Scientist: How does a nanobody grip a surface that mixes aromatic rings and prolines with charges of both signs? That is the problem at this site on the zinc uptake regulation protein of Gammaproteobacteria.

The target sequence is: MAKQDQEKILSQAKKICQARNVRLTPQREEVLRLIAAQPCSISAYDLLDLLRISEPQAKPPTIYRGLEFLLEQGFIHKIESTNSYVICHHFEDPKHTSVMLICDSCGSVRRK

The starting nanobody is: EVQLVESGGGLVQAGGSLRLSCVASGITVSGRWMAWYRQPPGNERDWVATIYGSRTEYADSVKGRFTVSRDNAKNTLYLQMNSLEPEDTATYYCWDYDKNIWGQGTLVTVSS

A model of the two together, with the target as the first chain:
Amino acid sequence: MAKQDQEKILSQAKKICQARNVRLTPQREEVLRLIAAQPCSISAYDLLDLLRISEPQAKPPTIYRGLEFLLEQGFIHKIESTNSYVICHHFEDPKHTSVMLICDSCGSVRRK
Amino acid sequence: EVQLVESGGGLVQAGGSLRLSCVASGITVSGRWMAWYRQPPGNERDWVATIYGSRTEYADSVKGRFTVSRDNAKNTLYLQMNSLEPEDTATYYCWDYDKNIWGQGTLVTVSS
């Protein structure tokens, strides 16, 4: 995903969190940024390893709480078959309709 | 139905040891991201240890004293607790990340 698209996603998430009166803390924002930077989906444990580059003391609950928040707000989707996560590109749409495309570079995400 | 059933709790003197068991049904424990939590009397549930594949992580307060492991043949997760301190008194819970399922808990009381 291009860096400009990642910045747009983060900006939109901040606006939505403000509107919902929930807090997009710096740690929650970083978890979202890391997911948005992936070419496809990412597992929770790979995400923890990436977070530890900037937060070496991060522990498994750090990722659990971050993922739980992002799922609750609808910013990401969980892919149950692989236990991995992807950005929801439609979280700004009031009539949300999920469209998941097959990714050529890392694996398939598909919606009927 | 997925179930986790903890056992092995009890009363133990400070400096003693206990081994907790978490027997799973409806899932196979092998390779899964699972954890132990504990809830001290009157307090919130705290993370204790996590196991994923061959990888283990521990809260700082228990590192070097507690060991998480599993026996795939018995479909059981273990928490070996050594050099127990009164501050370790809590109800201990087994947790599965993917299903977000908790056991009923087993009470550990450490007396001085």

Colleague: All structures here are computed, and every effect on binding comes from a calculated interface score rather than an experiment. Numbering runs sequentially along each chain, not by an antibody scheme. The target's helices present Y45, P60 and Y64 along with charged D49 and R52, while its strands offer K78, N83 and Y85.

Scientist: What does E57L/Y97R do, in the binder's CDR2 and CDR3?

Colleague: It ranks far worse than the start. Binder E57 forms a salt bridge with target R52, and binder Y97 lies against A44 and Y64 and hydrogen-bonds to Y85. The variant has no reliable pose, and the two swaps can't be separated.

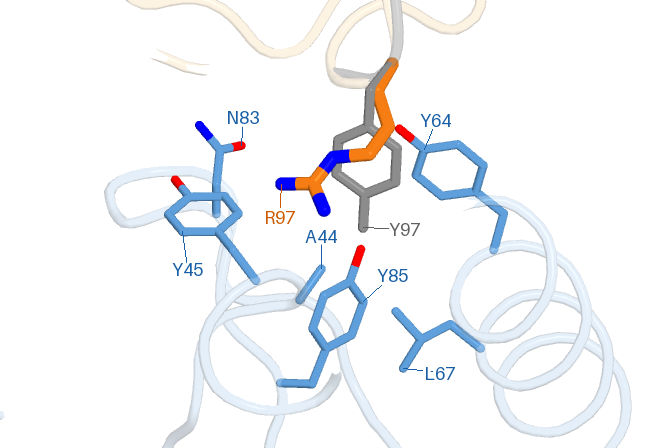
Y97R, overlaid on the earlier pose near target A44, Y64 and Y85, with the old side chain gray, the new one orange and target residues blue. In every panel, a dashed line is a polar contact in that particular model; the description keeps to bonds found in a majority of the models.

Scientist: And T50L/Y52V, both in CDR2?

Colleague: Computed binding goes down. In the starting binder, T50 rests on target P60 and Y52 on target Y45. One side chain grows and the other loses its ring, but with the pose uncertain, neither can be singled out.

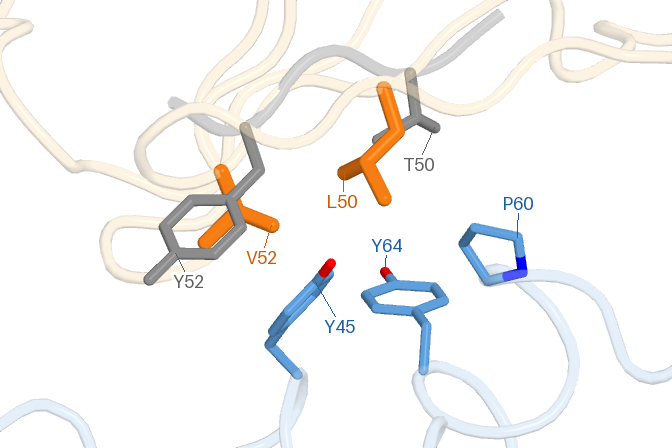
T50L/Y52V beside target Y45, P60 and Y64.

Scientist: What about W33S/Y97E, in CDR1 and CDR3?

Colleague: That variant is superior by the score and becomes the best design so far. Binder W33 covered target A44, Y45 and P60, whereas serine touches Y45 and hydrogen-bonds to it. Binder E97 gives up A44, keeps Y64 and Y85, and adds a hydrogen bond to N83. Binder T50 also gains one to Y64. Trading bulky rings for polar groups seems to suit this patch, though the swaps share the credit.

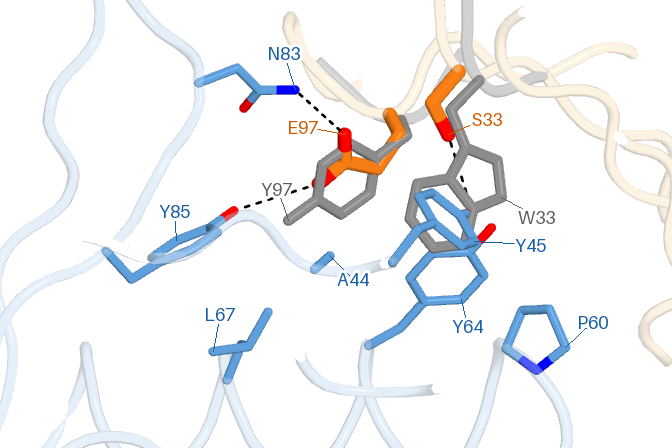
W33S/Y97E among target Y45, Y64, N83 and Y85.

Scientist: Building on that, what happens with D98Q in CDR3?

Colleague: The modelled interaction gets stronger, so this swap carries forward too. Binder D98 had a salt bridge with target K78 but sat near the negative E80. Neutral glutamine keeps the backbone hydrogen bond to K78 and adds one to E80's backbone, while binder K99 now pairs with E80. Relieving the repulsion probably outweighs the lost bridge.

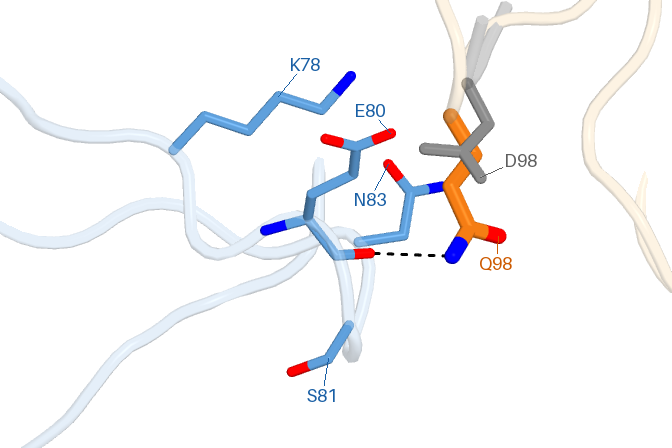
D98Q beside target K78, E80 and N83.

Scientist: How does Y58F in CDR2 compare?

Colleague: It ranks about the same and isn't kept. Either ring only grazes target K59, so the hydroxyl appears to contribute little.

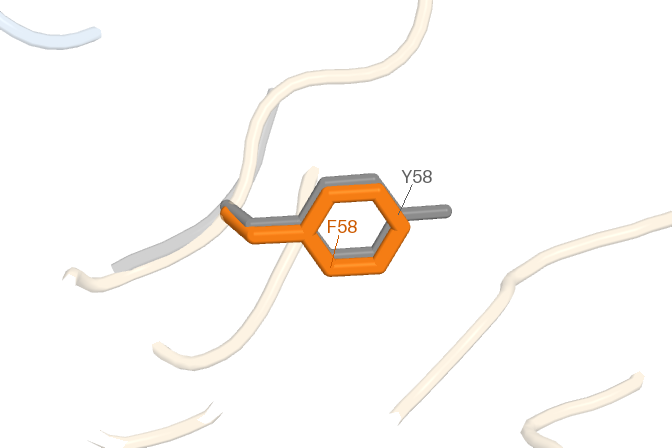
Y58F, with no target residue near enough to draw.

Scientist: And R55Y in the same loop?

Colleague: Computed binding drops sharply. Binder R55 bridges to target D49, despite lying near the positive R52. Tyrosine cannot supply that charge, and no dependable pose emerges, which suggests the ion pair helps anchor the loop.

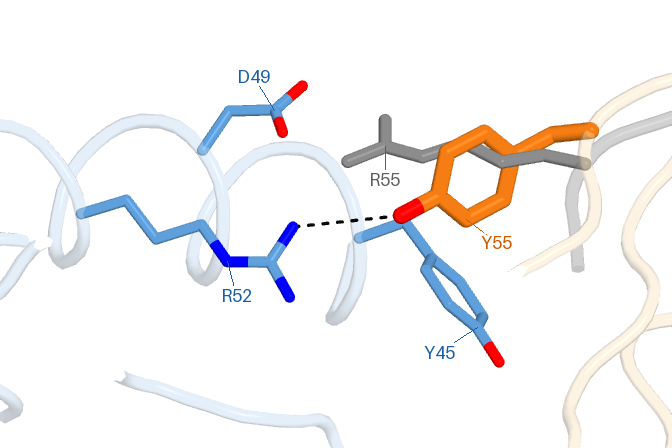
R55Y near target Y45, D49 and R52.

Scientist: What does Y52L do?

Colleague: It is inferior by the score. Leucine still touches target Y45, but binder S33 loses its hydrogen bond to Y45, and T50 loses P60 and Y64. New contacts from binder E97 don't compensate. The ring may help seat its neighbours.

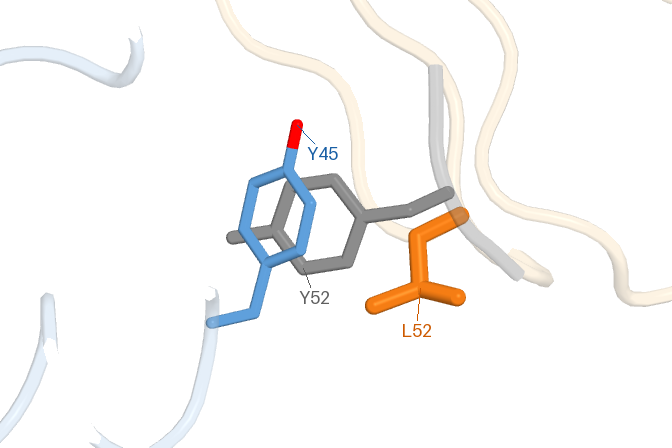
Y52L against target Y45.

Scientist: How about E57Y?

Colleague: The modelled interaction gets much weaker. Tyrosine reaches target Y45 and L48 as well as P60, but gives up the salt bridge to R52. Binder K99's bridge to E80 goes too. Extra packing seems a poor substitute for the charge pair.

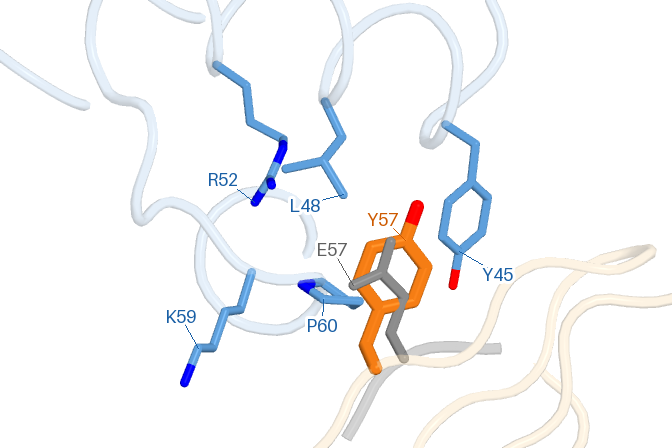
E57Y among target Y45, L48, R52 and P60.

Scientist: And Y52N/E57S together?

Colleague: That pair ranks far worse. The binder loses both its ring against target Y45 and its charge opposite R52, and the prediction finds no convincing pose. Either loss could be responsible.

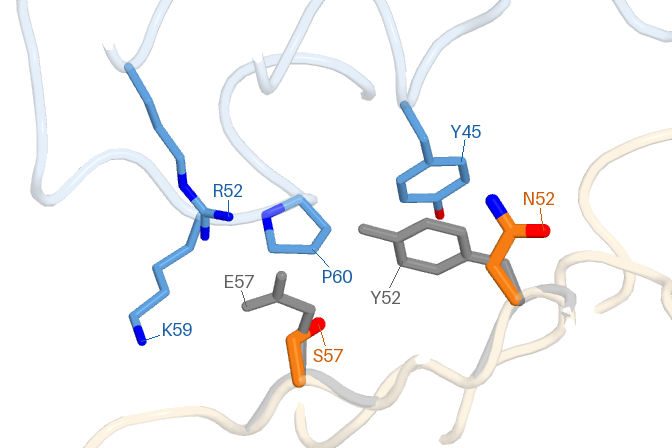
Y52N/E57S, overlaid on the earlier pose near target Y45, R52 and P60.

Scientist: What comes of Y52A?

Colleague: Computed binding falls. Alanine still touches target Y45, and binder R55 now does too, but binder S33 and T50 lose the same contacts as with leucine. Merely touching Y45 apparently isn't enough.

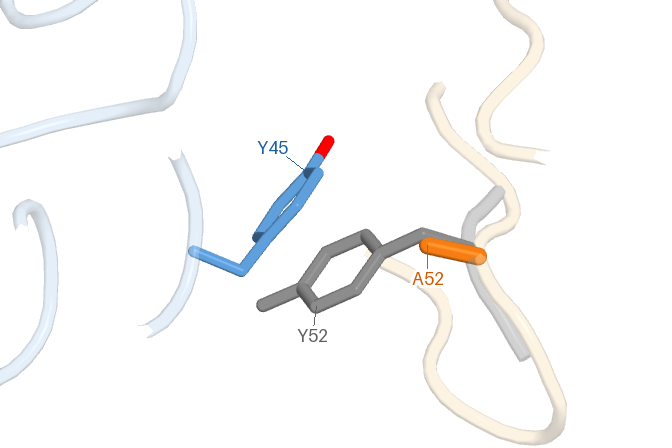
Y52A against target Y45.

Scientist: What about T50R?

Colleague: By the score, it is far inferior. Binder T50 sits against target Y45 and P60 and hydrogen-bonds to Y64. The arginine variant can't be placed with confidence, plausibly because a long, charged side chain has no room there.

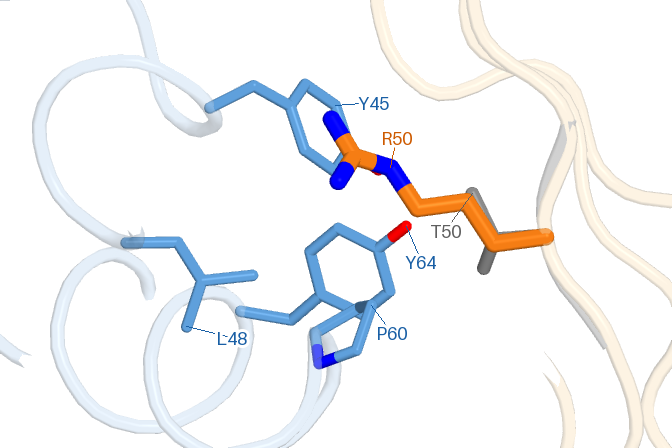
T50R, overlaid on the earlier pose among target Y45, P60 and Y64.

Scientist: And T50S?

Colleague: It ranks better, making it the best design so far. Serine keeps only the contact with target P60. Binder S33 shifts its hydrogen bond from Y45 to Y64, E97 also bonds to Y64, and R55 settles against Y45. Dropping a methyl group may let the surrounding residues fit more comfortably.

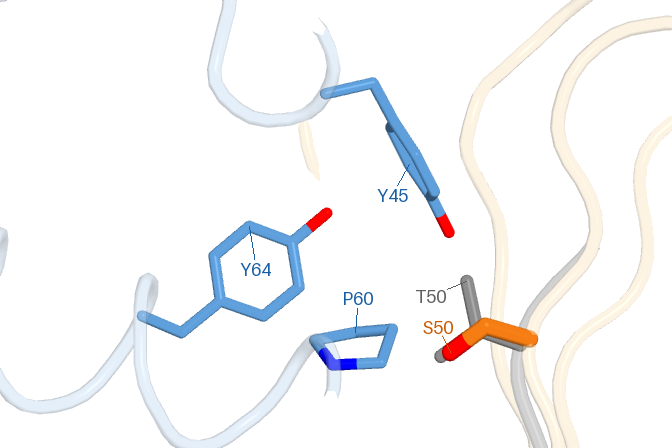
T50S among target Y45, P60 and Y64.

Scientist: From there, what does W95N do in CDR3?

Colleague: The modelled interaction weakens. Binder W95 lies against target Y64, while asparagine makes no lasting contact. Binder E97 also loses hydrogen bonds to Y64, K78 and N83, gaining one to Y45, so the tryptophan may help position the loop.

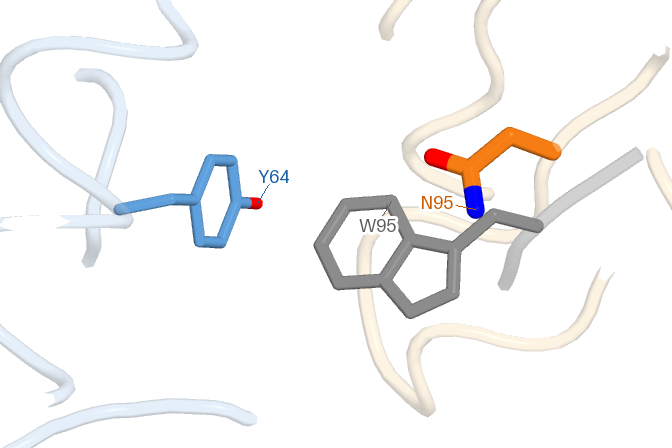
W95N near target Y64.

Scientist: How does S33W fare?

Colleague: Computed binding goes down a long way. Tryptophan touches target A44, Y45, L48, P60 and Y64, and even retains a hydrogen bond to Y64. Yet binder E97 loses contacts with Y64, K78 and N83. The bulk probably displaces CDR3, and this single swap supports serine in the present background.

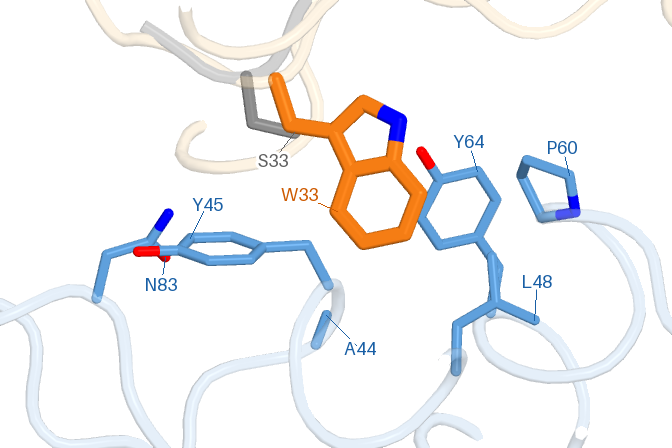
S33W among target A44, Y45, L48, P60 and Y64.

Scientist: What about Y52V/Q98Y?

Colleague: The variant ranks much worse. Valine still touches target Y45, and tyrosine keeps glutamine's contacts with K78, E80 and N83. The losses lie elsewhere: binder S50 leaves P60, E97 stops resting on N83, and K99 parts from E80. Neither swap can be blamed alone.

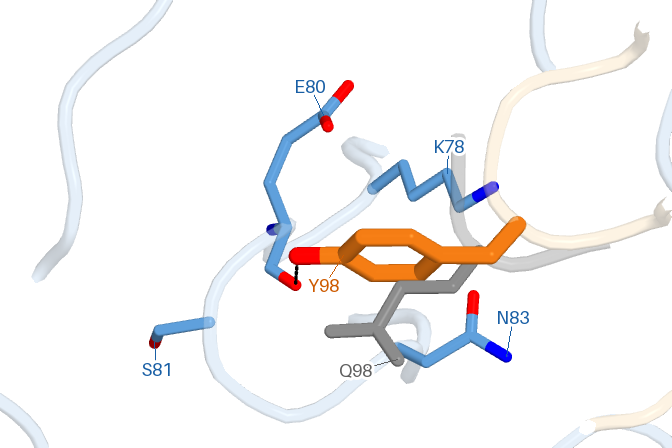
Q98Y beside target K78, E80 and N83.

Scientist: And Q98E?

Colleague: It is greatly inferior by the score. Glutamate keeps the backbone bond to target K78 but loses contact with E80, and binder K99's salt bridge disappears. As with aspartate, a negative charge near E80 is the likely trouble.

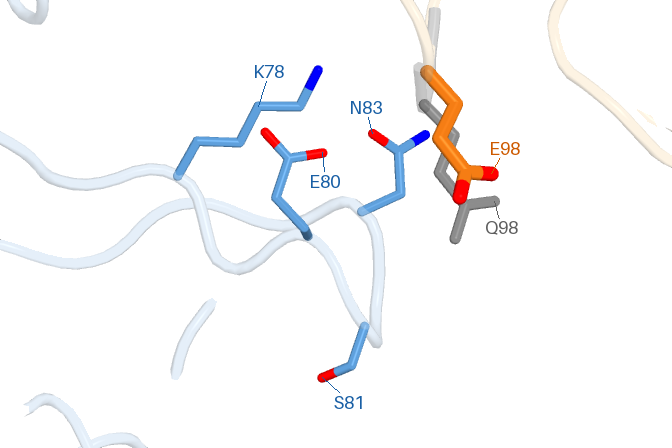
Q98E beside target K78, E80 and N83.

Scientist: What happens with W95Y?

Colleague: Computed binding declines. Tyrosine fails to stay on target Y64, and binder E97 rearranges just as it did with asparagine. An aromatic ring alone seems insufficient without tryptophan's size and shape.

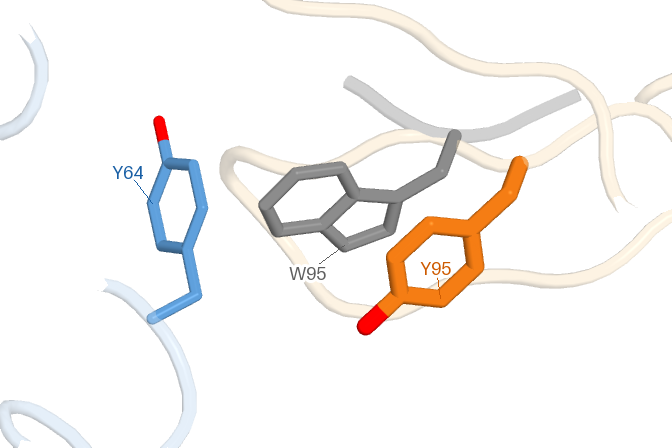
W95Y near target Y64.

Scientist: How about Y58P?

Colleague: The modelled interaction becomes far weaker. In the best design so far, binder Y58 hydrogen-bonds to target K59 through its backbone. Proline loses that contact, and binder S33 and E97 lose their bonds to Y64, although E57 gains a bridge to K59. Proline lacks an amide hydrogen and restricts the chain, so the backbone probably matters here, where phenylalanine was tolerated.

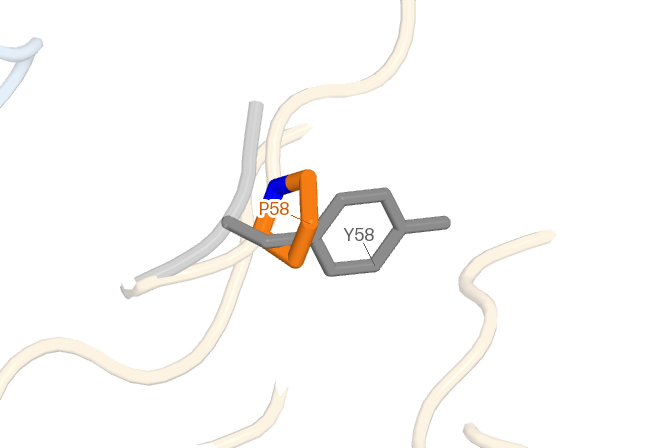
Y58P, with no target residue near enough to draw.

Scientist: And S50F?

Colleague: It ranks far worse. Phenylalanine adds target Y64 to the P60 contact, but binder S33 loses its bond to Y64 and Y58 its bond to K59. Crowding would explain this, as it would for arginine.

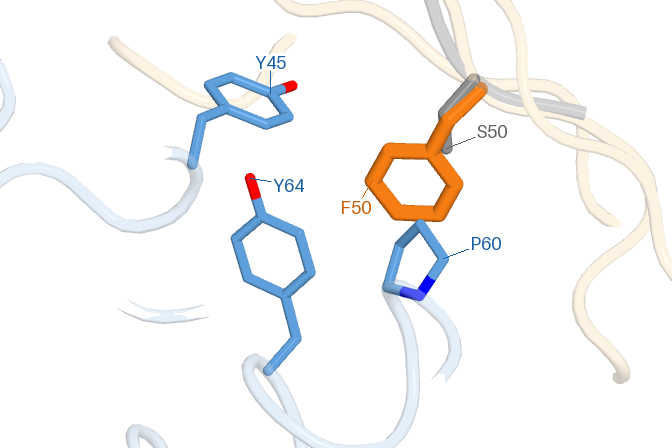
S50F among target Y45, P60 and Y64.

Scientist: Which design is best overall?

Colleague: The one carrying W33S/T50S/Y97E/D98Q. It ranks far better than the start, and its interface is predicted with confidence.

Its sequence is: EVQLVESGGGLVQAGGSLRLSCVASGITVSGRSMAWYRQPPGNERDWVASIYGSRTEYADSVKGRFTVSRDNAKNTLYLQMNSLEPEDTATYYCWDEQKNIWGQGTLVTVSS

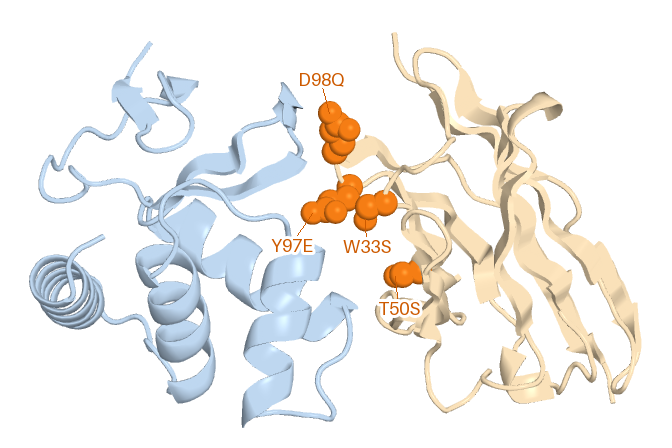
The final complex, with the target pale blue, the binder pale orange and side chains changed from the start as orange spheres.

Scientist: So what does this target want from a binder?

Colleague: The predictions favor small serines at binder positions 33 and 50, facing target Y64 and P60, with binder Y52 on target Y45 and W95 on Y64. They favor matched charges: binder R55 opposite target D49, E57 opposite R52, and K99 opposite E80. In CDR3, neutral Q98 suits the spot beside target E80, and E97 hydrogen-bonds to Y64, N83 and Y85, though its benefit is never isolated. Framework W47 covers target K59 to P61 and D60 pairs with K59, but neither is varied.

The things to avoid are bulk at binder positions 33 and 50, smaller replacements for Y52 or W95, loss of the charges at 55 and 57, an acid at 98 and proline at 58. In these models, a side chain that touches more of the target can still rank worse when the contacts around it give way.